# Fitting a helical minibinder to a Bdellovibrio KH domain-containing protein

The binder covered a largely helical surface of its target, a KH domain-containing protein from an unclassified Bdellovibrio. Leucine, methionine, valine and alanine formed a hydrophobic patch there, bordered by arginines, lysines and a loop near the amino terminus.

Target sequence: MSDFGKLNVVKVRKNVSSESSFDRSNNTDVEVSPEVQQVIREETCQLLELLIRRMVPDENEVSVSYFKGERTTVYKVDCSKNNFSYILGKQGKTIDALRKVISTITIRNGFRSVIEIPYF

Starting sequence of the 75-residue minibinder: QQEEEEEEEEEEDKRLFEILKELMREAAQQGDEELIKNLLIILKSLAKSSGDEEMIEIVEELEEFLEELKKKKKQ

The binder's first helix lay against target Leu50, Leu51 and the amino-terminal loop, with salt bridges to target Arg54 and Arg108. Its second helix crossed target Met55, Ala97 and Val101. All structures and binding outcomes here came from computation, and none from experiment. Each candidate was made by editing the parent sequence, the best binder up to that point, and was ranked against it.

## The charged rim and the hydrophobic patch

Candidate 1 changed glutamate 26 to aspartate and asparagine 38 to threonine. The glutamate had formed a salt bridge with target Arg108, and the asparagine had rested on target Ala97 and Lys100. The pair ranked worse. No reliable bound arrangement emerged, so a loss of reach by the shorter aspartate was only a conjecture.

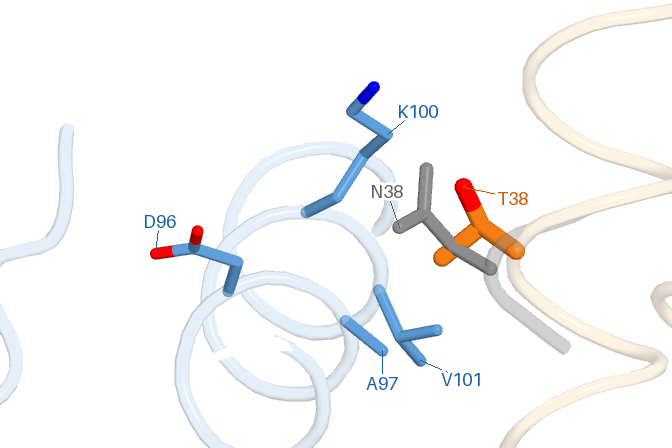
Asparagine 38 to threonine, with the old side chain gray, the new one orange, and target Asp96, Ala97, Lys100 and Val101 blue. Throughout, dashed lines are the polar contacts of just the one model drawn; the text follows the consensus of the predictions, so the two can differ.

Candidate 2 combined glutamine 30 to tryptophan with glutamate 34 to glutamine. The original glutamine had grazed target Ser17 and Arg108, while the glutamate had lain against target Lys100. The result was a predicted loss, and the binder's placement was uncertain. Removing an acid beside a basic rim may have contributed.

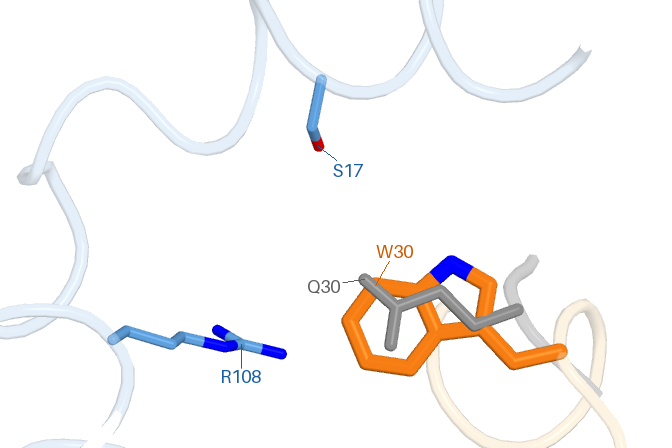
Glutamine 30 to tryptophan near target Ser17 and Arg108, with the variant overlaid on the parent's pose.

Candidate 3 changed arginine 15 to lysine, leucine 35 to phenylalanine, isoleucine 42 to leucine and leucine 46 to arginine. On the target, these positions had respectively touched Phe4; Lys100, Val101 and Thr104; Met55, Ala97, Leu98 and Val101; and Arg54 and Met55. The set was computed to be unfavorable. It gave no dependable structure, although placing a positive charge beside target Arg54 was a plausible liability.

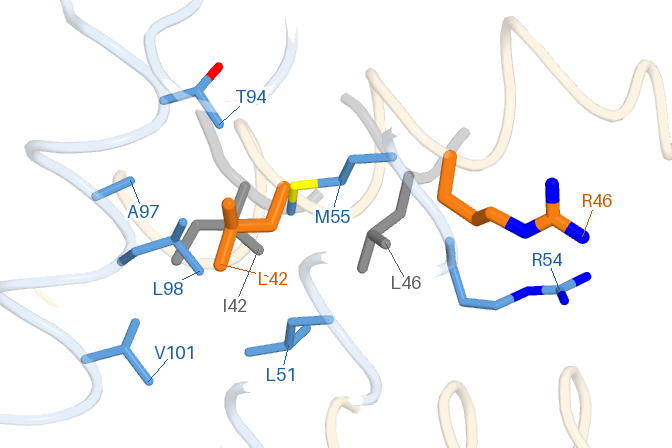
Isoleucine 42 to leucine and leucine 46 to arginine, facing target Arg54, Met55, Leu98 and Val101.

Candidate 4 changed isoleucine 19 to lysine and isoleucine 42 to methionine. The first isoleucine had met target Leu7 and Val10, and the second had occupied the patch around target Met55 and Leu98. A large predicted loss followed, with no trustworthy model of the complex. A charged lysine among nonpolar neighbors may have been costly, as may the more flexible methionine.

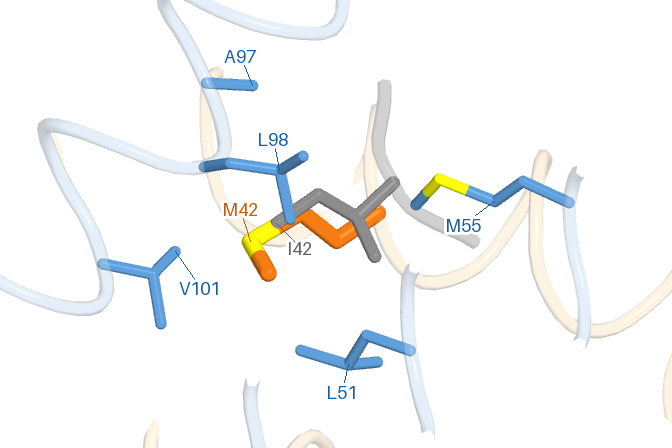
Isoleucine 42 to methionine, superimposed on the parent's pose among target Leu51, Met55, Ala97, Leu98 and Val101.

Candidate 5 carried glutamate 12 to isoleucine, aspartate 32 to serine, isoleucine 41 to threonine and leucine 46 to methionine. Binder Glu12 had paired with target Arg54, and binder Asp32 had lacked a steady partner. The isoleucine had touched target Ala97, and the leucine target Arg54 and Met55. This candidate ranked worse and could not be placed with confidence. Giving up the salt bridge was one possible cause.

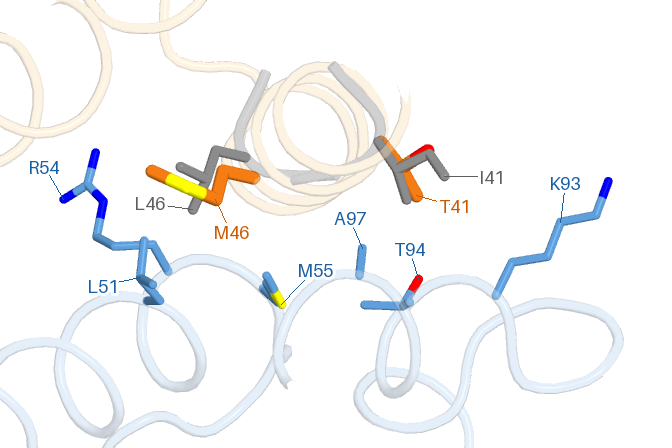
Leucine 46 to methionine and isoleucine 41 to threonine, near target Arg54, Met55, Lys93 and Ala97.

## The second helix and its surroundings

Candidate 6 changed serine 49 to arginine and methionine 55 to phenylalanine. The serine had touched target Met55 and hydrogen-bonded to its backbone, whereas the binder's own Met55, in the third helix, had made no lasting target contact. The candidate ranked far better and became the parent sequence.

Binder Arg49 lost the hydrogen bond but stretched along target Arg54, Met55, Val56 and Pro57. An arginine offers a long packing surface as well as a charge, and here it probably covered ground beyond a serine's reach. Binder Phe55 had no steady contact with the target, but an effect through the binder's fold could not be excluded.

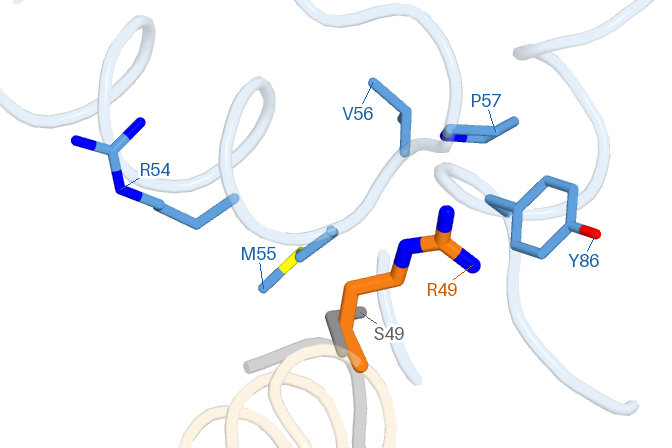
Serine 49 to arginine beside target Arg54, Met55, Val56, Pro57 and Tyr86.

Candidate 7 changed glutamate 11 to aspartate, aspartate 13 to glutamate, glutamate 26 to phenylalanine and asparagine 38 to tyrosine. The first acid had brushed target Phe4, the others had paired with target Arg54 and Arg108, and the asparagine had met target Ala97 and Lys100. The edits were predicted to diminish binding sharply, leaving the geometry unresolved. The loss of a salt bridge or crowding by tyrosine might have been responsible.

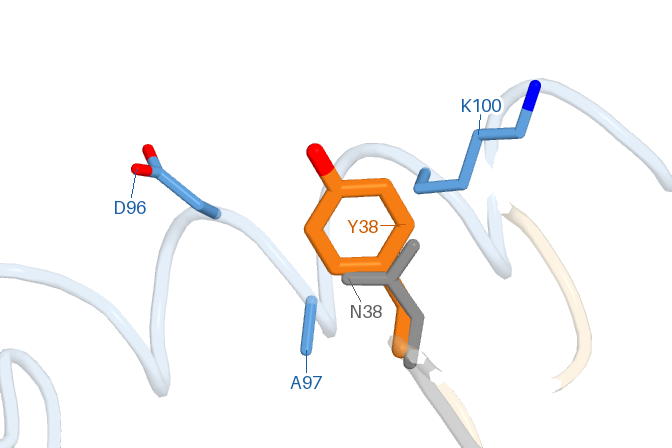
Asparagine 38 to tyrosine opposite target Asp96, Ala97 and Lys100.

Candidate 8 combined arginine 15 to lysine, glutamate 34 to methionine, leucine 46 to glutamine and arginine 49 to phenylalanine. Binder Arg15 had no stable contact in this parent sequence, while the others had touched target Lys100, Arg54 and the Arg54 to Pro57 stretch, respectively. It ranked far worse, and no convincing complex was modelled. A polar glutamine may have suited the hydrophobic patch poorly, and a rigid ring may not have followed the arginine's path.

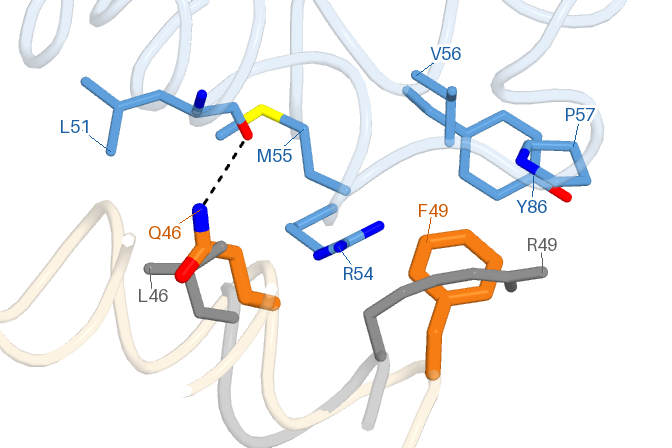
Arginine 49 to phenylalanine and leucine 46 to glutamine, near target Leu51, Arg54, Met55 and Pro57.

Candidate 9 changed glutamate 26 to tyrosine and leucine 46 to valine, replacing the salt-bridge partner of target Arg108 and a neighbor of target Arg54. Its rank was essentially unchanged, and the parent sequence was kept. The tyrosine lay against target Arg108, and the valine still reached target Arg54. Binder Ile42 gained target Leu51, but the salt bridge from binder Glu12 and the packing by binder Glu22 and Glu34 disappeared. Gains and losses may have balanced.

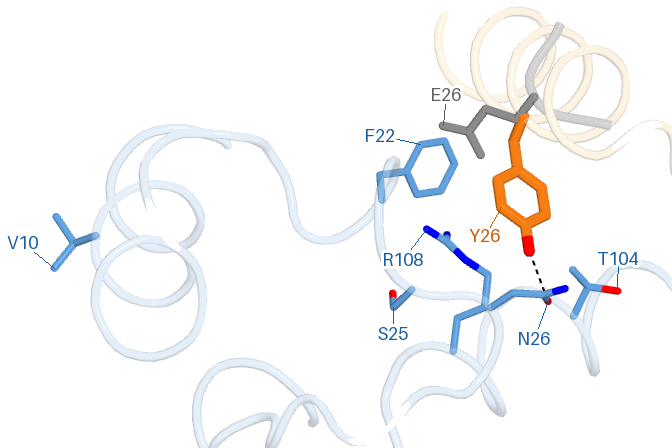
Glutamate 26 to tyrosine among target Val10, Phe22, Thr104 and Arg108.

Candidate 10 changed asparagine 38 to isoleucine and isoleucine 41 to glutamate. Both original residues had touched target Ala97, and the asparagine had also met target Lys100. The pair was computed to be strongly unfavorable. Without a reliable structure the cause stayed open, but a branched side chain may have fitted badly, and a carboxylate would have been a poor partner for alanine's methyl group.

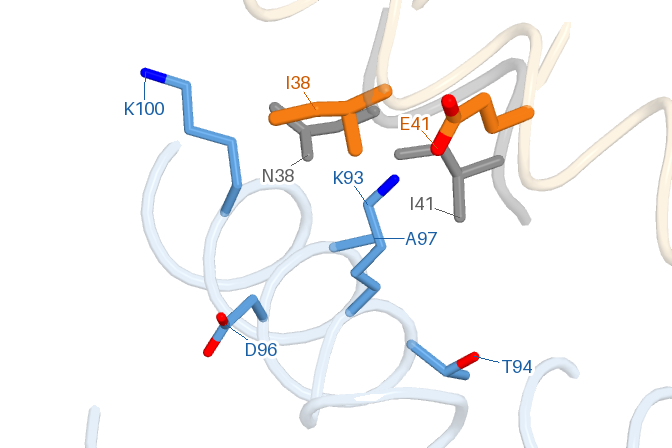
Asparagine 38 to isoleucine and isoleucine 41 to glutamate, along target Lys93, Asp96, Ala97 and Lys100.

Candidate 11 carried glutamate 34 to valine, asparagine 38 to aspartate, isoleucine 41 to phenylalanine and arginine 49 to leucine. The first three positions had together covered target Ala97 and Lys100, and the arginine had spanned target Arg54 to Pro57. The predicted loss was large, and the binding mode uncertain. Altering shape and charge along so much of the second helix may have spoiled its fit.

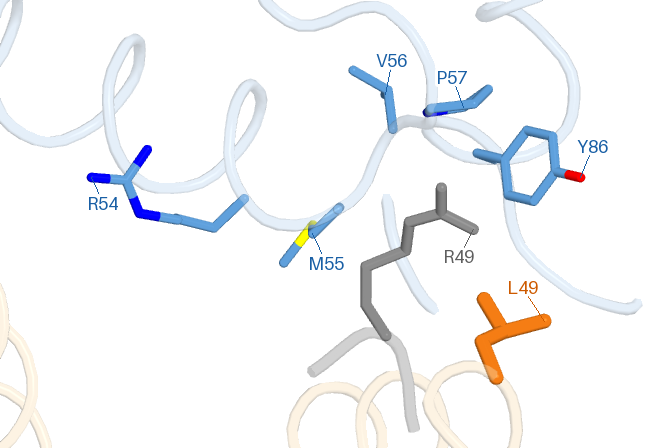
Arginine 49 to leucine, laid onto the parent's pose beside target Arg54, Met55, Val56 and Pro57.

## The first helix along target Leu47 and Leu50

Candidate 12 changed arginine 15 to tryptophan and isoleucine 42 to leucine. The arginine had lacked a steady partner, while the isoleucine had sat against target Met55, Ala97, Leu98 and Val101. The edits were predicted to boost binding, and both were carried forward.

The leucine kept the same neighbors. The tryptophan lay against target Lys6, Gln46, Leu47 and Leu50 and hydrogen-bonded to that lysine's backbone, while binder Ile19 and Leu23 gained target Val9 and Val10, respectively. An indole, with its broad face and hydrogen-bond donor, seemed well suited to this junction of loop and helix, although neither edit was tested alone.

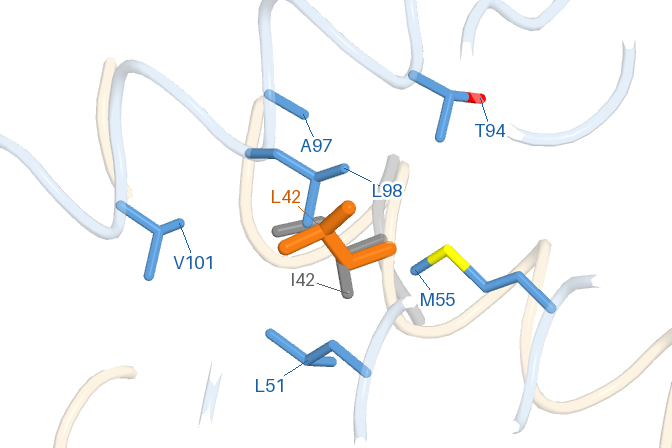
Isoleucine 42 to leucine among target Leu51, Met55, Ala97, Leu98 and Val101.

Candidate 13 changed glutamate 9 to aspartate, glutamate 12 to valine, aspartate 13 to asparagine and leucine 16 to lysine. Binder Glu9 had sat near the like charge of target Glu59, and binder Glu12 and Asp13 had paired with target Arg54. Binder Glu12 had also touched target Leu50, and the leucine target Leu50 and Leu51. The candidate ranked far worse.

The binder shifted, leaving its positions 9, 12 and 13 without steady contacts. The lysine hydrogen-bonded to target Gln46 and touched target Leu47 and Leu50. Binder Trp15 met target Glu43 but lost its hydrogen bond and its hold on target Gln46 and Leu47. Removing the salt bridges while adding charge to a nonpolar site probably displaced the helix.

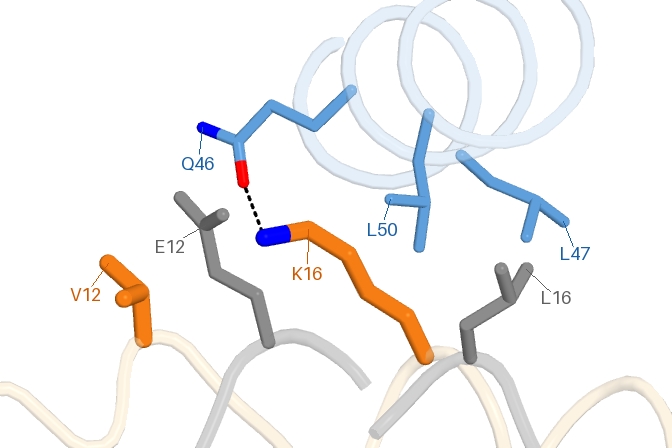
Leucine 16 to lysine and glutamate 12 to valine near target Gln46, Leu47 and Leu50, with the old binder overlaid on the new pose.

Candidate 14 paired tryptophan 15 to phenylalanine with leucine 16 to isoleucine. The tryptophan had linked target Lys6 to the helix around target Leu47, and the leucine had covered target Leu50 and Leu51. The outcome was a predicted loss. The isoleucine kept those neighbors, but the phenylalanine touched only target Leu47 and Leu50, and binder Leu20, Leu23 and Arg49 also lost packing. A smaller ring unable to donate a hydrogen bond was a likely contributor.

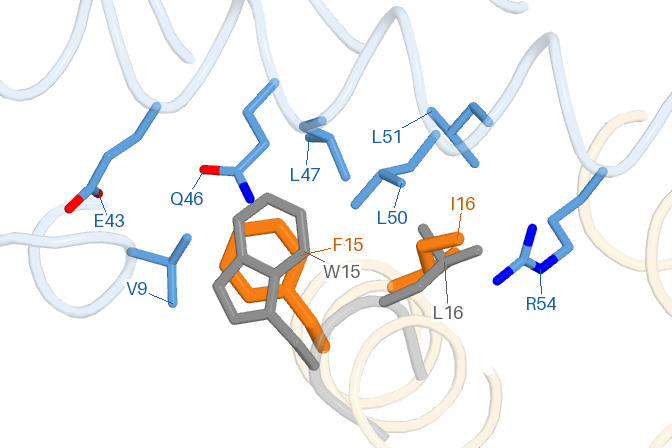
Tryptophan 15 to phenylalanine and leucine 16 to isoleucine, facing target Gln46, Leu47, Leu50 and Leu51.

## The surface around target Ala97 and Val101

Candidate 15 changed glutamine 1 to serine, leucine 35 to glycine, asparagine 38 to alanine and serine 45 to alanine. The glutamine had made no steady contact. The leucine had touched target Lys100, Val101 and Thr104, the asparagine target Ala97 and Lys100, and the serine target Met55. This candidate ranked better and became the parent sequence.

Both alanines kept their predecessors' partners, the glycine only grazed target Lys100, and binder Ser1 stayed free. Target Lys100 lost contact with binder Glu34 and formed a salt bridge with binder Asp32. Smaller side chains may have let the helices settle together, aided by alanine's preference for helical structure, but no single edit could be credited.

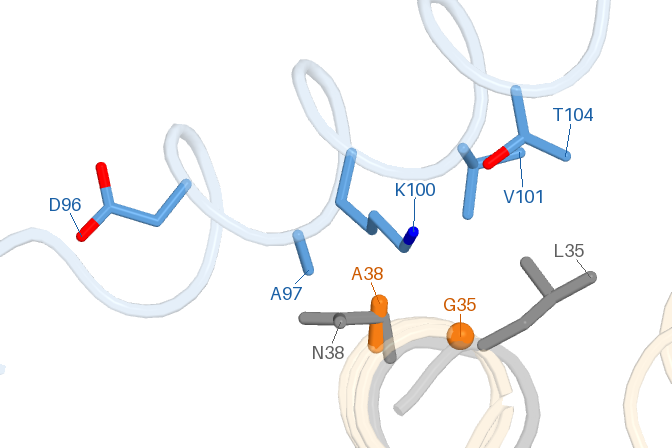
Asparagine 38 to alanine and leucine 35 to glycine, opposite target Ala97, Lys100, Val101 and Thr104.

Candidate 16 changed aspartate 13 to glutamate and leucine 39 to methionine. The aspartate had paired with target Arg54, and the leucine had rested on target Val101. The edits were computed to be highly unfavorable. Both new residues touched the same partners, as binder Leu16 now touched target Arg54, but the glutamate formed no salt bridge. Binder Trp15 also lost its hydrogen bond and its packing against target Gln46 and Leu47. The longer side chains may have disturbed the seating of the first helix.

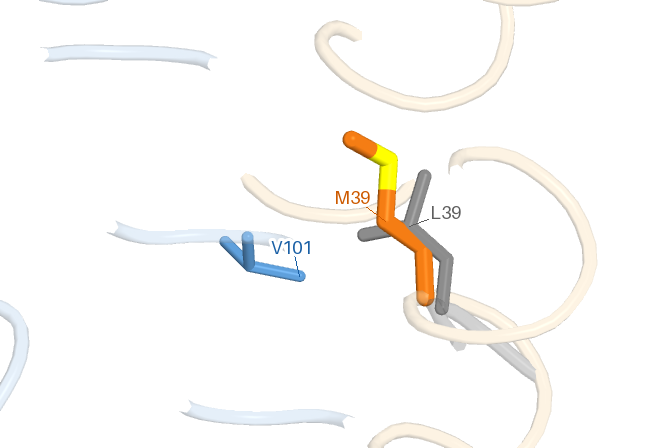
Leucine 39 to methionine beside target Val101.

Candidate 17 combined glutamate 12 to aspartate, isoleucine 19 to valine, isoleucine 41 to arginine and leucine 42 to isoleucine. On the target, the old residues had respectively met Leu50 and Arg54; Leu7, Val9, Val10 and Leu47; Lys93 and Ala97; and the patch around Leu98. The set ranked worse. Binder positions 41 and 42 kept their neighbors, and the arginine added a hydrogen bond to target Thr94. However, the aspartate lost the salt bridge and the valine lost target Leu7 and Val10, suggesting that both were too short.

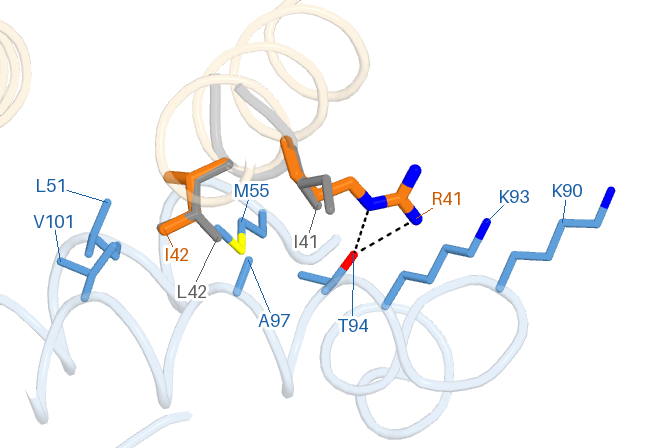
Leucine 42 to isoleucine and isoleucine 41 to arginine, near target Met55, Lys93, Thr94, Ala97 and Val101.

## The first helix between target Arg54 and Arg108

Candidate 18 changed glutamate 9 to alanine and leucine 16 to tyrosine. The glutamate had lain near target Glu59, and the leucine against target Leu50 and Leu51. The pair was predicted to diminish binding. The alanine made no steady contact and the tyrosine additionally reached target Arg54, but binder Leu20 lost target Leu51 and binder Arg49 lost target Val56. The bulky ring may have propped the surfaces apart, outweighing any relief of charge repulsion.

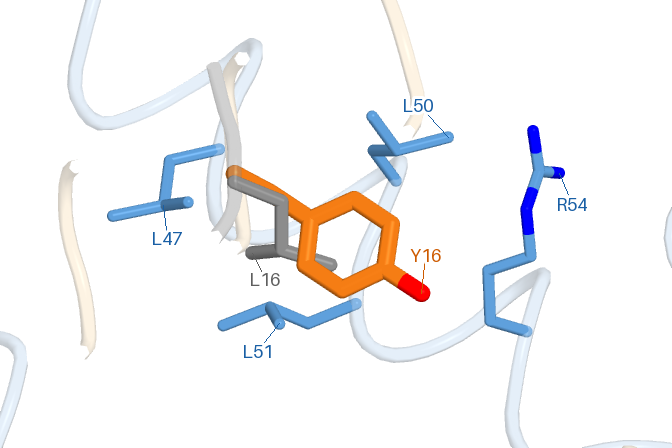
Leucine 16 to tyrosine among target Leu47, Leu50, Leu51 and Arg54.

Candidate 19 changed glutamate 26 to glutamine and glutamine 30 to glutamate. The original glutamate had paired with target Arg108, while the glutamine had no regular partner. The exchange was computed to be roughly neutral and was not retained. Binder Gln26 hydrogen-bonded to target Arg108 and the backbone of target Val10, and binder Glu30 took over the salt bridge. The acid apparently served about as well one helical turn away.

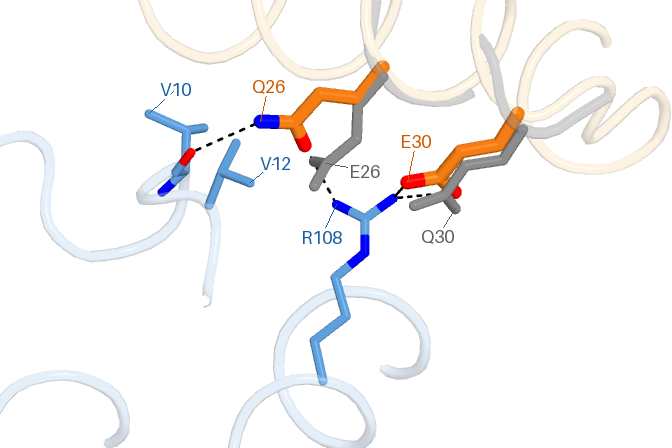
Glutamate 26 to glutamine and glutamine 30 to glutamate, near target Val10, Val12 and Arg108.

## The interface as a whole

Candidate 15 was the best design, accumulating its own edits and those of candidates 6 and 12. It ranked far better than the start, and its interface was modelled with confidence.

Final sequence: SQEEEEEEEEEEDKWLFEILKELMREAAQQGDEEGIKALLILLKALAKRSGDEEFIEIVEELEEFLEELKKKKKQ

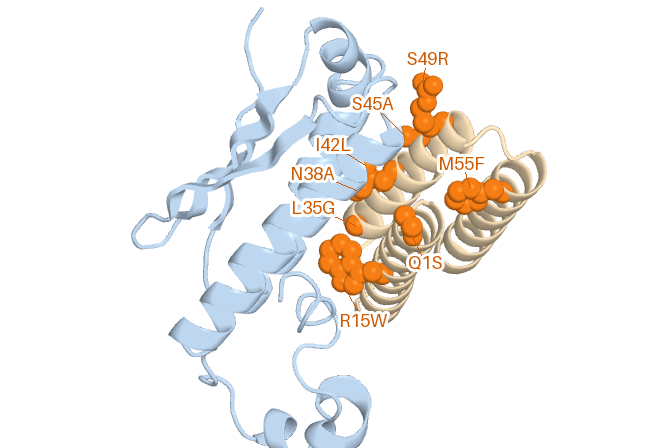
The final complex, with the target pale blue, the binder pale orange and side chains that differ from the start as orange spheres.

The predictions favored an aliphatic core, with binder Leu16 and Leu20 over target Leu51, binder Ile19 and Leu23 against the target's amino-terminal loop, and binder Leu39, Ile41, Leu42 and Leu46 across target Met55, Ala97 and Val101. At the edges they favored larger residues: a tryptophan at binder position 15, which could both pack and donate a hydrogen bond, and an arginine at 49, which reached target Pro57. Small residues were favored as a group at binder positions 35, 38 and 45.

Around the rim, the best-ranked design answered basic side chains with acids: binder Glu12 and Asp13 for target Arg54, binder Asp32 for target Lys100, and binder Glu26 for target Arg108. The Arg108 site appeared adaptable, accepting a tyrosine or a relocated acid at little predicted cost.

Because the edits came in groups, the warnings were inferences. The predictions disfavored binders that put charge at hydrophobic positions 16, 19, 41 or 46, changed the length of the acids at 12 or 13, shrank the ring at 15, added a ring at 16, or placed a branched or bulky residue at 38.